# Changing a nanobody against bovine interleukin-2

The target was bovine interleukin-2: APTSSSTGNTMKEVKSLLLDLQLLLEKVKNPENLKLSRMHTFDFYVPKVNATELKHLKCLLEELKLLEEVLNLAPSKNLNPREIKDSMDNIKRIVLELQGSETRFTCEYDDATVNAVEFLNKWITFCQSIYSTMT

The starting nanobody, numbered sequentially along its chain, was: EVQLVESGGGLVKPGGSLRLSCAASGFTFSKNNFFWFRQAPGKEREFVSAIFISGGTFYADSVKGRFTISRDNAKNSLYLQMNSLRAEDTAVYYCVTFVHEGGRANKYWGQGTLVTVSS

Computed backbone of the complex, before any changes:
């Protein structure tokens, strides 16, 4: 059925997004990346999300602009500018695919900020929650 | 309406000092991370320093120990104290920030201020 096929494709894309975010988190957490470890104090806004809905993924893309800039400030052997760009482009492609043409949602953000590790963990948890509702 | 205006650039001899300022308007200064970038003639823009909302700082290796970034949230101003200047510090210096507007994170650059380090 279309619903079953559409749900299966969505699950694959959410899983791919989750894996990409997890790979970025592992790179950011790597203690051998001393410059990246000092970025623990860089502040990211977290969007207000009231439910586990795909539309909120648009807000991830907006904060990824900041993360990409931050990661490019201190490139490393384990995360060079090309790998950063490829990861960001792939994440962007997946998020846009998951949202389709629905783009009228406006992101709202909490006043409090989090560091890069907390940022990635919150989005990983969000994606895990979406994935679990599909299984 | 977001504006970033740099000042304080000029000609200075090697070993000298300069203090750059960036005056910001059109957004809530205290809720933003700020960056200094520079661009030497014929080169790509390069990162110099960052100061975070929390007050944390980060420096490029080439300026660490010589440059100090700071902010004054009451004056909506960002500063870069540059000491022990070298010829390779010659560049146009830009302040940069990302401002959240209507759910979008938009990147803004100031007009730049020229620093020339020369005998």
């Amino acid at each position: 059925a279309p619903t079953s096929s559409s749900t299966g494709n969505t699950m694959k894309e959410v899983k791919s997004l989750l894996l990409d975010l997890q790979l970025l988190l592992e790179k950011v957490k790597n203690p051998e990346n001393l410059k990246l470890s000092r970025m623990h104090t860089f502040d990211f806004y977290v969007p207000k999300v009231n439910a586990t809905e795909l539309k909120h993924l648009k807000c991830l893309l907006e904060e990824l602009k900041l993360l990409e800039e931050v990661l490019n400030l201190a490139p490393s052997k384990n995360l060079n500018p090309r790998e950063i760009k490829d990861s960001m482009d792939n994440i962007k492609r997946i998020v846009l695919e998951l949202q389709g043409s629905e783009t009228r949602f406006t992101c709202e953000y909490d006043d409090a900020t989090v560091n890069a590790v907390e940022f990635l963990n919150k989005w990983i948890t969000f994606c895990q929650s979406i994935y679990s509702t599909m299984t | 309406e977001v504006q970033l205006v740099e000042s304080g650039g000029g000609l200075v001899k090697p070993g000298g000092s300069l203090r750059l300022s960036c005056a910001a308007s059109g957004f809530t200064f205290s809720k933003n991370n700020f960056f200094w970038f520079r661009q030497a003639p014929g080169k790509e823009r390069e990162f110099v320093s960052a100061i975070f909302i929390s007050g944390g700082t980060f420096y490029a290796d080439s300026v660490k120990g010589r440059f100090t970034i700071s902010r004054d949230n009451a004056k909506n101003s960002l500063y870069l104290q540059m000491n022990s200047l070298r010829a390779e510090d010659t560049a146009v210096y830009y302040c940069v920030t990302f401002v959240h507007e209507g759910g979008r994170a938009n990147k803004y650059w100031g007009q730049g201020t020229l620093v020339t380090v020369s005998s």

Every structure and effect on binding described here was computed rather than measured.

Step 1. The Phe58Asp/His100Trp/Arg104His form of the binder was predicted to grip the target less tightly than the start, which remained the running best. In CDR2, Phe58 had lain against the target's Lys35, Arg38, Met39 and Leu73, whereas Asp58 reached only Arg38. In CDR3, Trp100 gave up histidine's hydrogen bond to target Glu63 and its packing against Tyr45 and Tyr109. These losses probably outweighed removing the positive Arg104 from beside target Lys65.

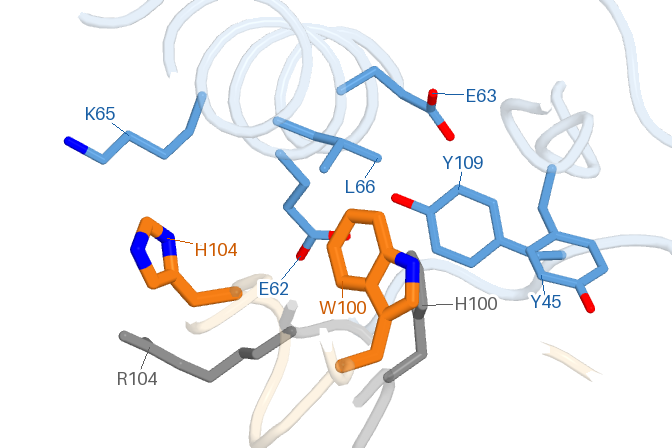
His100Trp/Arg104His near target Tyr45, Glu63 and Lys65, with old side chains gray, new ones orange and target residues blue. Dashes in these pictures mark polar contacts in a single prediction; the text follows the consensus of the predictions, so the two can differ.

Step 2. His100Lys/Arg104Asn, compared with the running best, was predicted to reduce affinity. Lys100 formed salt bridges with target Asp43 and Glu63, but left Tyr45. The binder shifted, and its Lys31 lost both a backbone hydrogen bond to target Tyr45 and a salt bridge to Asp111. The new charge pairs apparently did not make up for this.

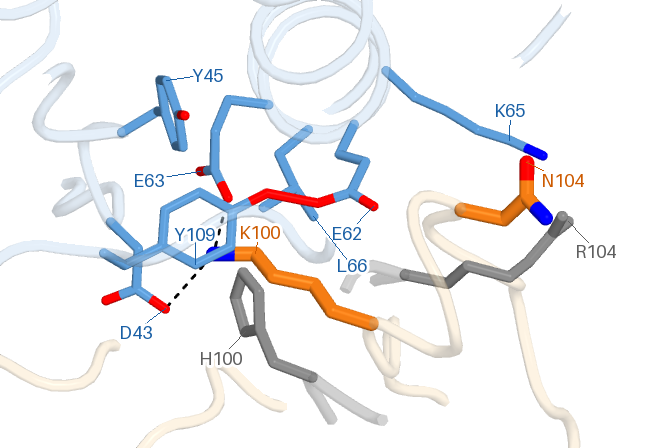
His100Lys/Arg104Asn near target Asp43, Tyr45, Glu62 and Glu63.

Step 3. Think of Phe35Trp/Phe52His/Phe58Ile as a large downgrade to predicted binding. The original phenylalanines had together covered a hydrophobic patch including target Met39, Phe42 and Leu73. Altering their size and polarity may have spoiled that fit, but the variant could not be placed reliably enough to tell.

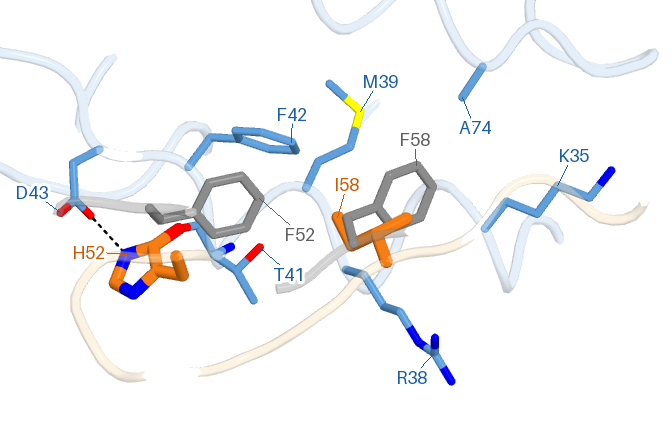
Phe52His/Phe58Ile with target Arg38, Met39, Thr41 and Phe42.

Step 4. Bearing Ile53Val/Ser54Arg, the binder was expected to bind with roughly unchanged strength, and neither change was kept. In CDR2, Arg54 exchanged serine's hydrogen bonds to target Thr41 and Asp43 for a salt bridge with Asp43. The shorter Val53 still held target Asp43 but no longer reached Tyr45. Gains and losses seemed to cancel.

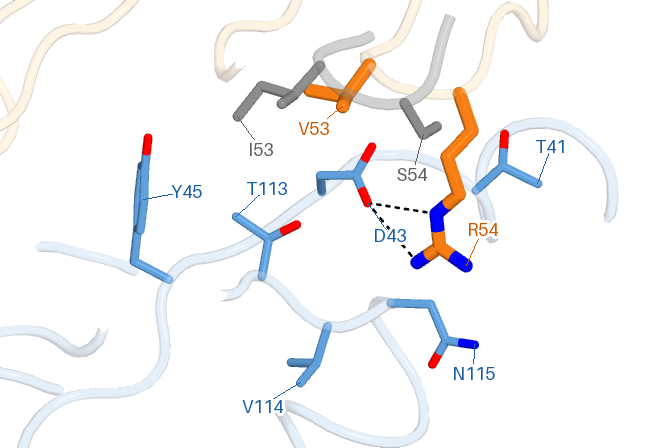
Ile53Val/Ser54Arg beside target Thr41, Asp43 and Tyr45.

Step 5. The Ser54Arg/Lys107Tyr form was modelled as gripping the target less tightly. Arg54 again paired with target Asp43, while in CDR3 Tyr107 replaced a salt bridge to target Glu69 with packing against Leu66 and Glu69. Since Arg54 had been tolerated in step 4, losing the lysine's charge was the likelier cause.

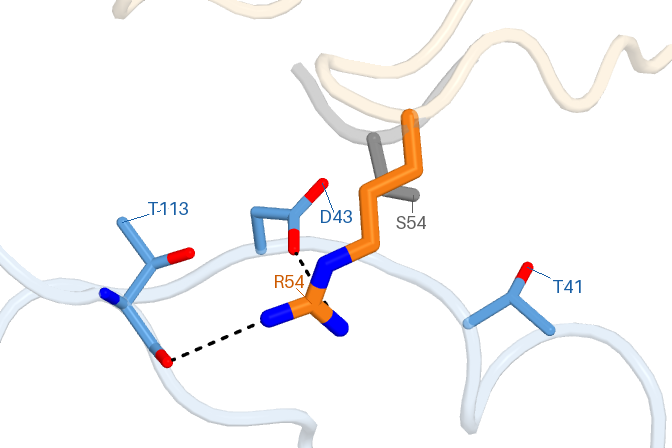
Ser54Arg beside target Thr41, Asp43 and Thr113.

Step 6. Lys31Tyr/Asn33Ile/Arg104Asn was predicted to reduce affinity sharply relative to the running best. In CDR1, Lys31 had paired with target Asp111, and Asn33 had hydrogen-bonded to the backbone of target Asp43. Tyrosine lacks the charge and isoleucine the polar side chain for those roles, though without a dependable structure the cause remained uncertain.

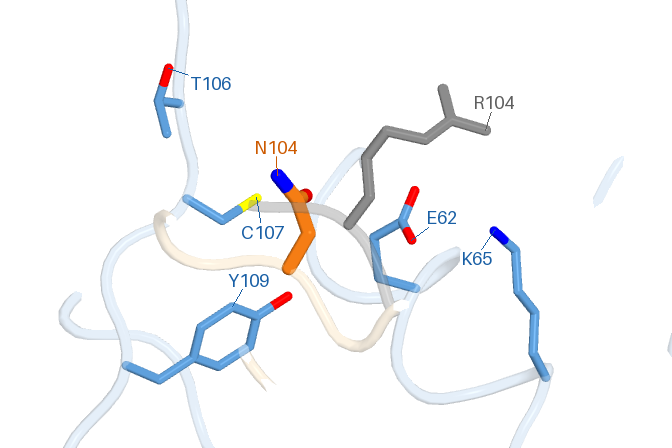
Arg104Asn with target Glu62, Lys65 and Tyr109.

Step 7. His100Lys/Gly103Leu/Arg104Glu amounted to a major downgrade in computed binding. These CDR3 changes removed the histidine that had bonded to target Glu63, enlarged a glycine that had only grazed the target, and put an acid where arginine had met target Glu62. Crowding or repulsion was plausible, but no trustworthy arrangement emerged.

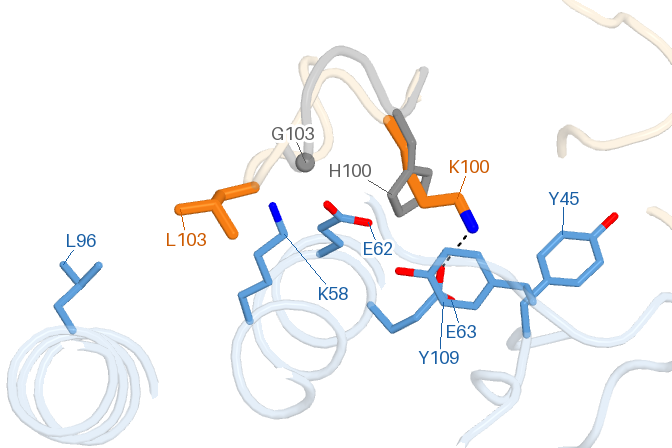
His100Lys/Gly103Leu with target Tyr45, Glu62 and Glu63, the old binder overlaid on the new pose.

Step 8. With Asn33Arg/Ser54Tyr, the binder was predicted to bind less strongly. Arg33 kept the bond to the backbone of target Asp43 and added a salt bridge to Glu63. Tyr54, however, made only glancing contact where serine had hydrogen-bonded to target Thr41 and Asp43. The bulky ring may have suited this polar spot poorly.

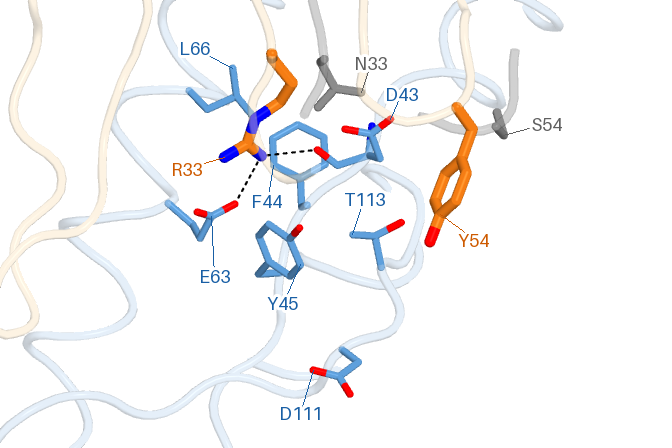
Asn33Arg/Ser54Tyr near target Asp43, Tyr45, Glu63 and Asp111.

Step 9. The Phe52His/Ile53Val/His100Lys form was expected to grip far less tightly. The replaced residues had rested against target Thr41, Phe42, Asp43, Tyr45 and Tyr109. The new placement was too uncertain to explain the loss, although Phe52His and His100Lys had each appeared in earlier setbacks.

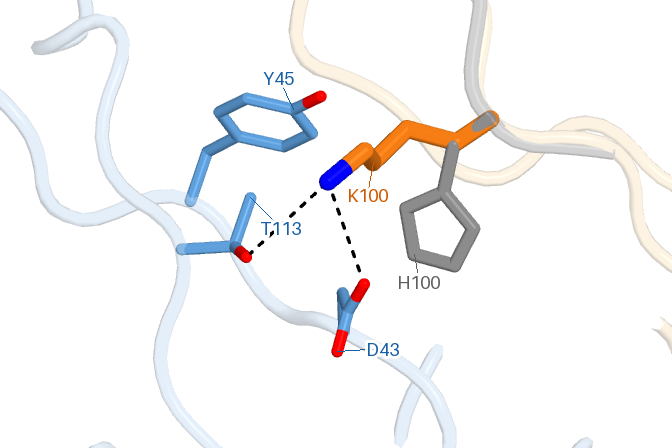
His100Lys with target Asp43, Tyr45 and Thr113, the old binder overlaid on the new pose.

Step 10. Ile53Met/Ser54Asn/Phe58Trp, set against the running best, lowered predicted affinity. The large Trp58 spread across target Arg38, Met39, Phe42, Val70, Leu73 and Ala74. Meanwhile the binder's Asn33 and Phe35 lost touch with target Phe42, and Asn54 lacked serine's bonds to target Asp43. Tryptophan may have gained its surface at its neighbours' expense.

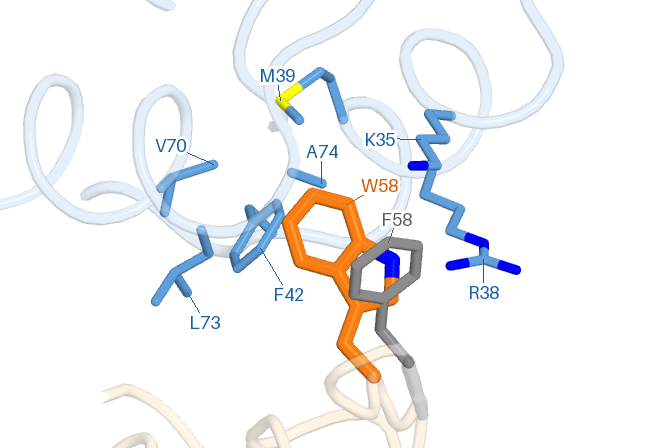
Phe58Trp against target Arg38, Met39, Phe42 and Leu73.

Step 11. Think of Phe58Arg/His100Leu/Lys107Tyr as a downgrade to modelled binding. The binder settled in a different position, with Arg58 near the like-charged target Arg93, Leu100 lacking a steady partner, and Tyr107 against target Leu96. Losing aromatic packing together with the links to target Glu63 and Glu69 probably undermined the original arrangement.

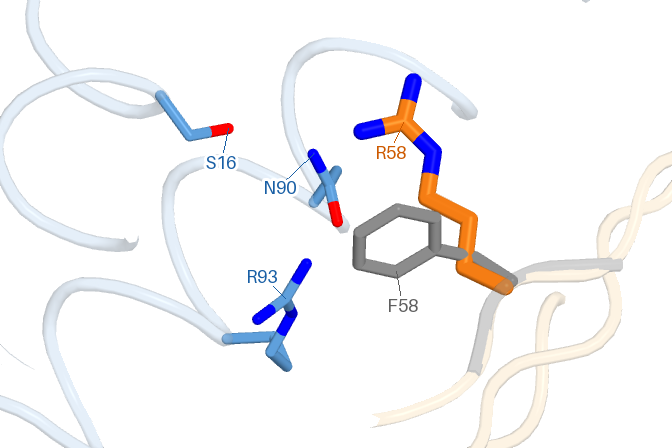
Phe58Arg with target Ser16, Asn90 and Arg93, the old binder overlaid on the new pose.

Step 12. Bearing Ser54Arg/Ala105Met, the binder was predicted to bind more strongly and became the running best. In CDR3, Met105 kept alanine's backbone hydrogen bonds to target Glu62 and Lys65, while its longer side chain added packing against Lys65 and Leu66. Arg54 made both a salt bridge and a backbone hydrogen bond to target Asp43. Earlier Arg54 variants had brought no gain, which hinted at position 105 without isolating it.

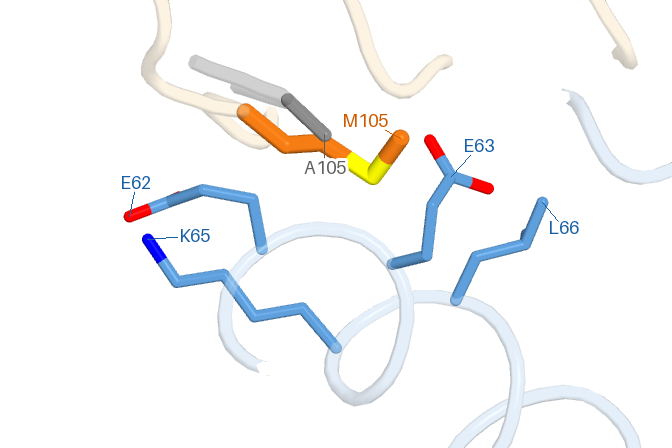
Ala105Met against target Glu62, Glu63, Lys65 and Leu66.

Step 13. The Arg54Gly/Arg104Thr form was computed to grip about as tightly and was not carried forward. Gly54 lost the salt bridge to target Asp43 but kept the backbone bond, and Thr104 rested against target Glu62, which arginine had by then only brushed. Binder Lys31 also regained its pairing with target Asp111, lost in step 12. The Arg54 side chain thus looked dispensable here.

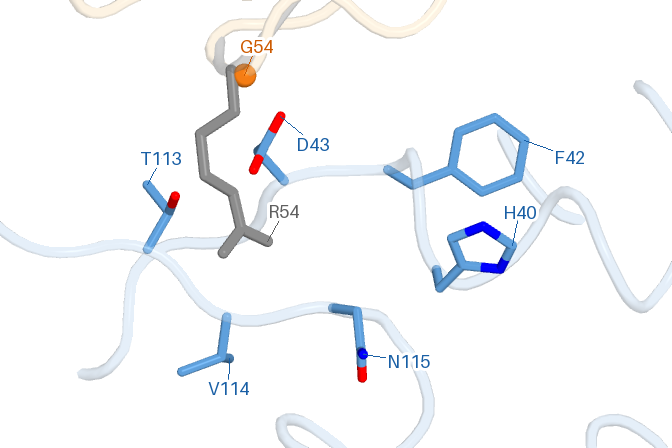
Arg54Gly near target Phe42, Asp43 and Thr113.

Step 14. Phe58Tyr/Arg104Thr/Met105Leu, compared with the running best, was predicted to enhance affinity, and all three changes were kept. Tyr58 stayed against target Arg38 and Leu73 and added a hydrogen bond to the Leu73 backbone. Thr104 lay against target Glu62, while Leu105 preserved the backbone bonds but no longer reached target Leu66. The added hydroxyl and a closer fit at Glu62 may both have helped.

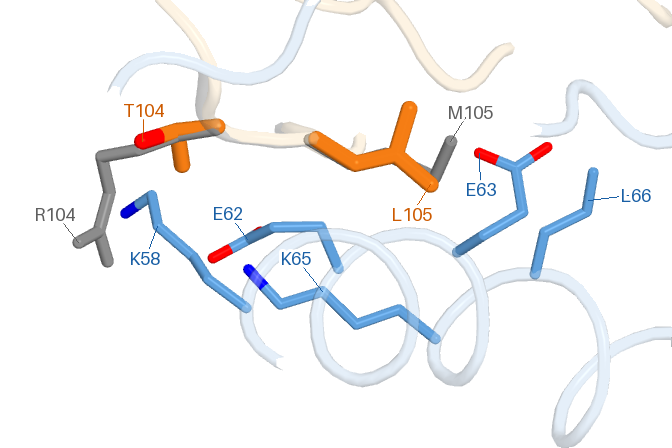
Arg104Thr/Met105Leu beside target Glu62, Lys65 and Leu66.

Step 15. Phe52Thr/Tyr58Gln was a slight upgrade to predicted binding and gave the new running best. Thr52 retained contact with target Thr41 and Phe42 and hydrogen-bonded to Asp43. Gln58 left target Leu73, lay against Arg38 and Phe42, and bonded to Thr41. The binder's Phe35 and Ala50 also gained contact with target Phe42, suggesting that smaller polar side chains let their neighbours close around that ring.

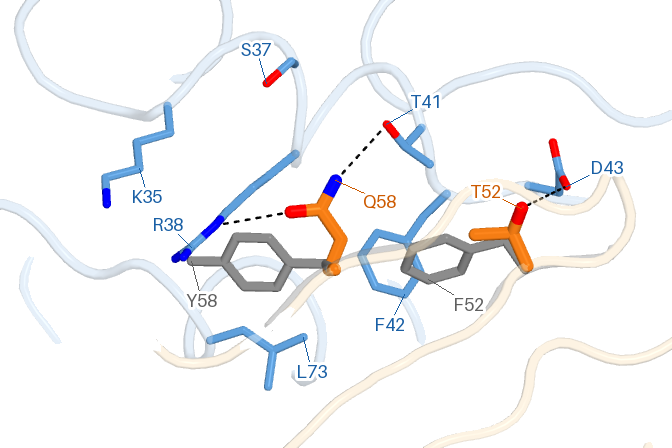
Phe52Thr/Tyr58Gln near target Arg38, Thr41, Phe42 and Asp43.

Step 16. Carrying Lys31Val/Phe35Arg/Gln58Asp, the binder was expected to bind far less strongly. Val31 lost the salt bridge to target Asp111, and Asp58 left target Phe42. Arg35 paired with target Glu69 but lost Leu66 and brought a charge against Phe42 and Leu73. Burying charge among hydrophobic residues is usually costly and may have contributed.

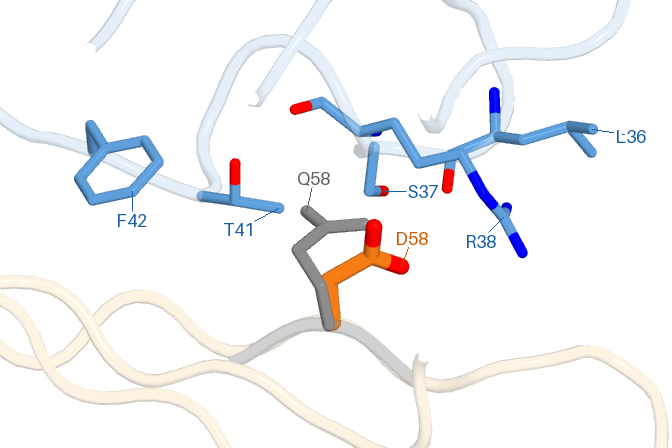
Gln58Asp beside target Ser37, Arg38, Thr41 and Phe42.

Step 17. The Gln58Val/Leu105Met form was predicted to grip about as tightly, so the running best stood. Val58 touched target Met39 and Phe42 but could not supply glutamine's hydrogen bond to Thr41. Met105 extended to target Glu63 and Leu66 with its backbone bonds intact. Extra packing may have offset the lost polar contact.

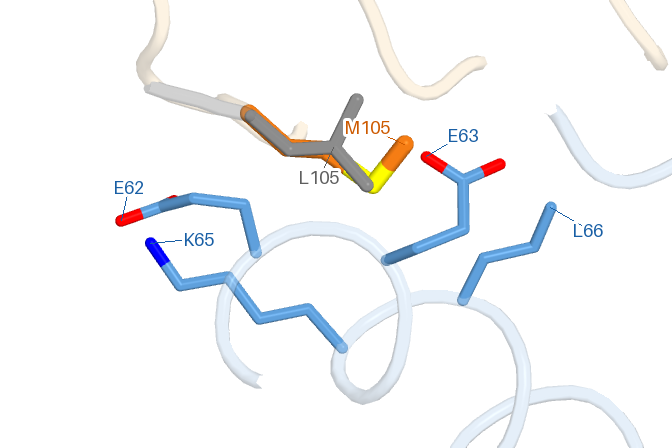
Leu105Met against target Glu62, Glu63, Lys65 and Leu66.

Step 18. Thr52Phe/Arg54Glu/His100Arg was computed to reduce affinity greatly. The binder shifted, and Phe52 lay against target Leu36, Met39, His40, Val70 and Leu73. Glu54 lost hold of target Asp43, which paired with Arg100 instead, and the binder's Lys31 and Asn33 lost their hydrogen bonds. Phe52 had served in earlier running bests, so repulsion between Glu54 and Asp43, with a competing pull from Arg100, seemed the likelier explanation.

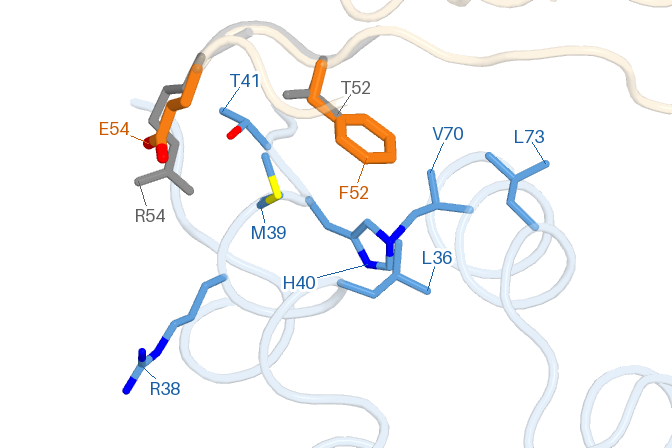
Thr52Phe/Arg54Glu with target Arg38, Met39, Thr41 and Leu73, the old binder overlaid on the new pose.

Step 19. Think of Gln58Pro/Gly103Tyr as roughly neutral for predicted binding; it was not adopted. Pro58 still touched target Arg38 and Phe42 but lacked the bond to Thr41. Tyr103 reached the target's own Arg104, Phe105 and Thr106, while binder Leu105 lost its packing against target Lys65. The added surface apparently brought no net benefit.

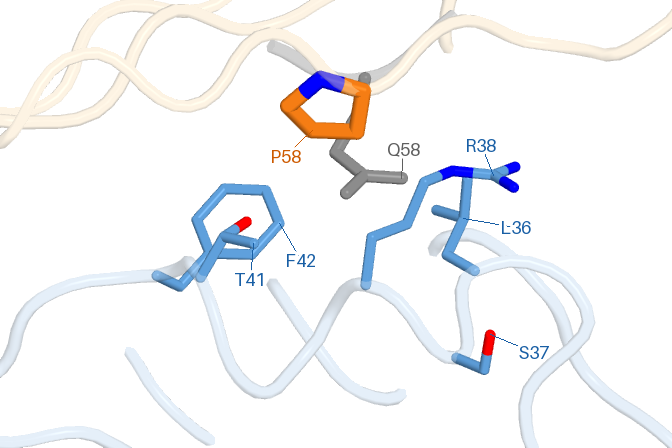
Gln58Pro near target Arg38, Thr41 and Phe42.

The best design overall came from step 15, carried Phe52Thr/Ser54Arg/Phe58Gln/Arg104Thr/Ala105Leu, and was predicted to bind far better than the start, with a confidently modelled interface.

Its sequence was: EVQLVESGGGLVKPGGSLRLSCAASGFTFSKNNFFWFRQAPGKEREFVSAITIRGGTQYADSVKGRFTISRDNAKNSLYLQMNSLRAEDTAVYYCVTFVHEGGTLNKYWGQGTLVTVSS

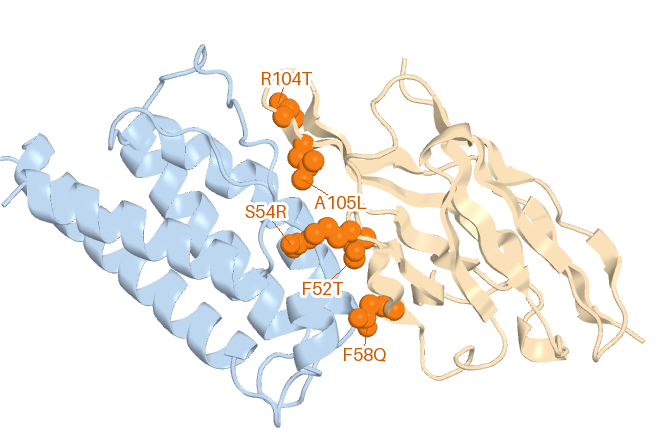
The whole final complex, with the target pale blue, the binder pale orange and side chains that differ from the start as orange spheres.

The predictions favored a binder that covered target Phe42, Leu66 and Leu73 with hydrophobic side chains, supplied by Phe35, Phe37, Phe47, Ala50 and Phe98. Beside these, they favored modest polar residues, Thr52 and Gln58, that could both pack and hydrogen-bond, although position 58 also tolerated valine and proline. The backbone of binder residues 53 and 54 held target Asp43, with arginine or glycine acceptable at 54. In CDR3, the preferred combination was an uncharged threonine at 104 and leucine or methionine at 105, against target Glu62 and Lys65.

They also favored keeping the binder's polar anchors: Lys31 for target Asp111, Asn33 for the Asp43 backbone, His100 for Tyr45, Glu63 and Tyr109, and Lys107 for Glu69. Every variant that replaced one of these fared worse. Other choices to avoid were tryptophan or arginine at 35, histidine at 52, glutamate or tyrosine at 54, and tryptophan or a charged residue at 58. Because changes always came in groups, each of these preferences remained an inference.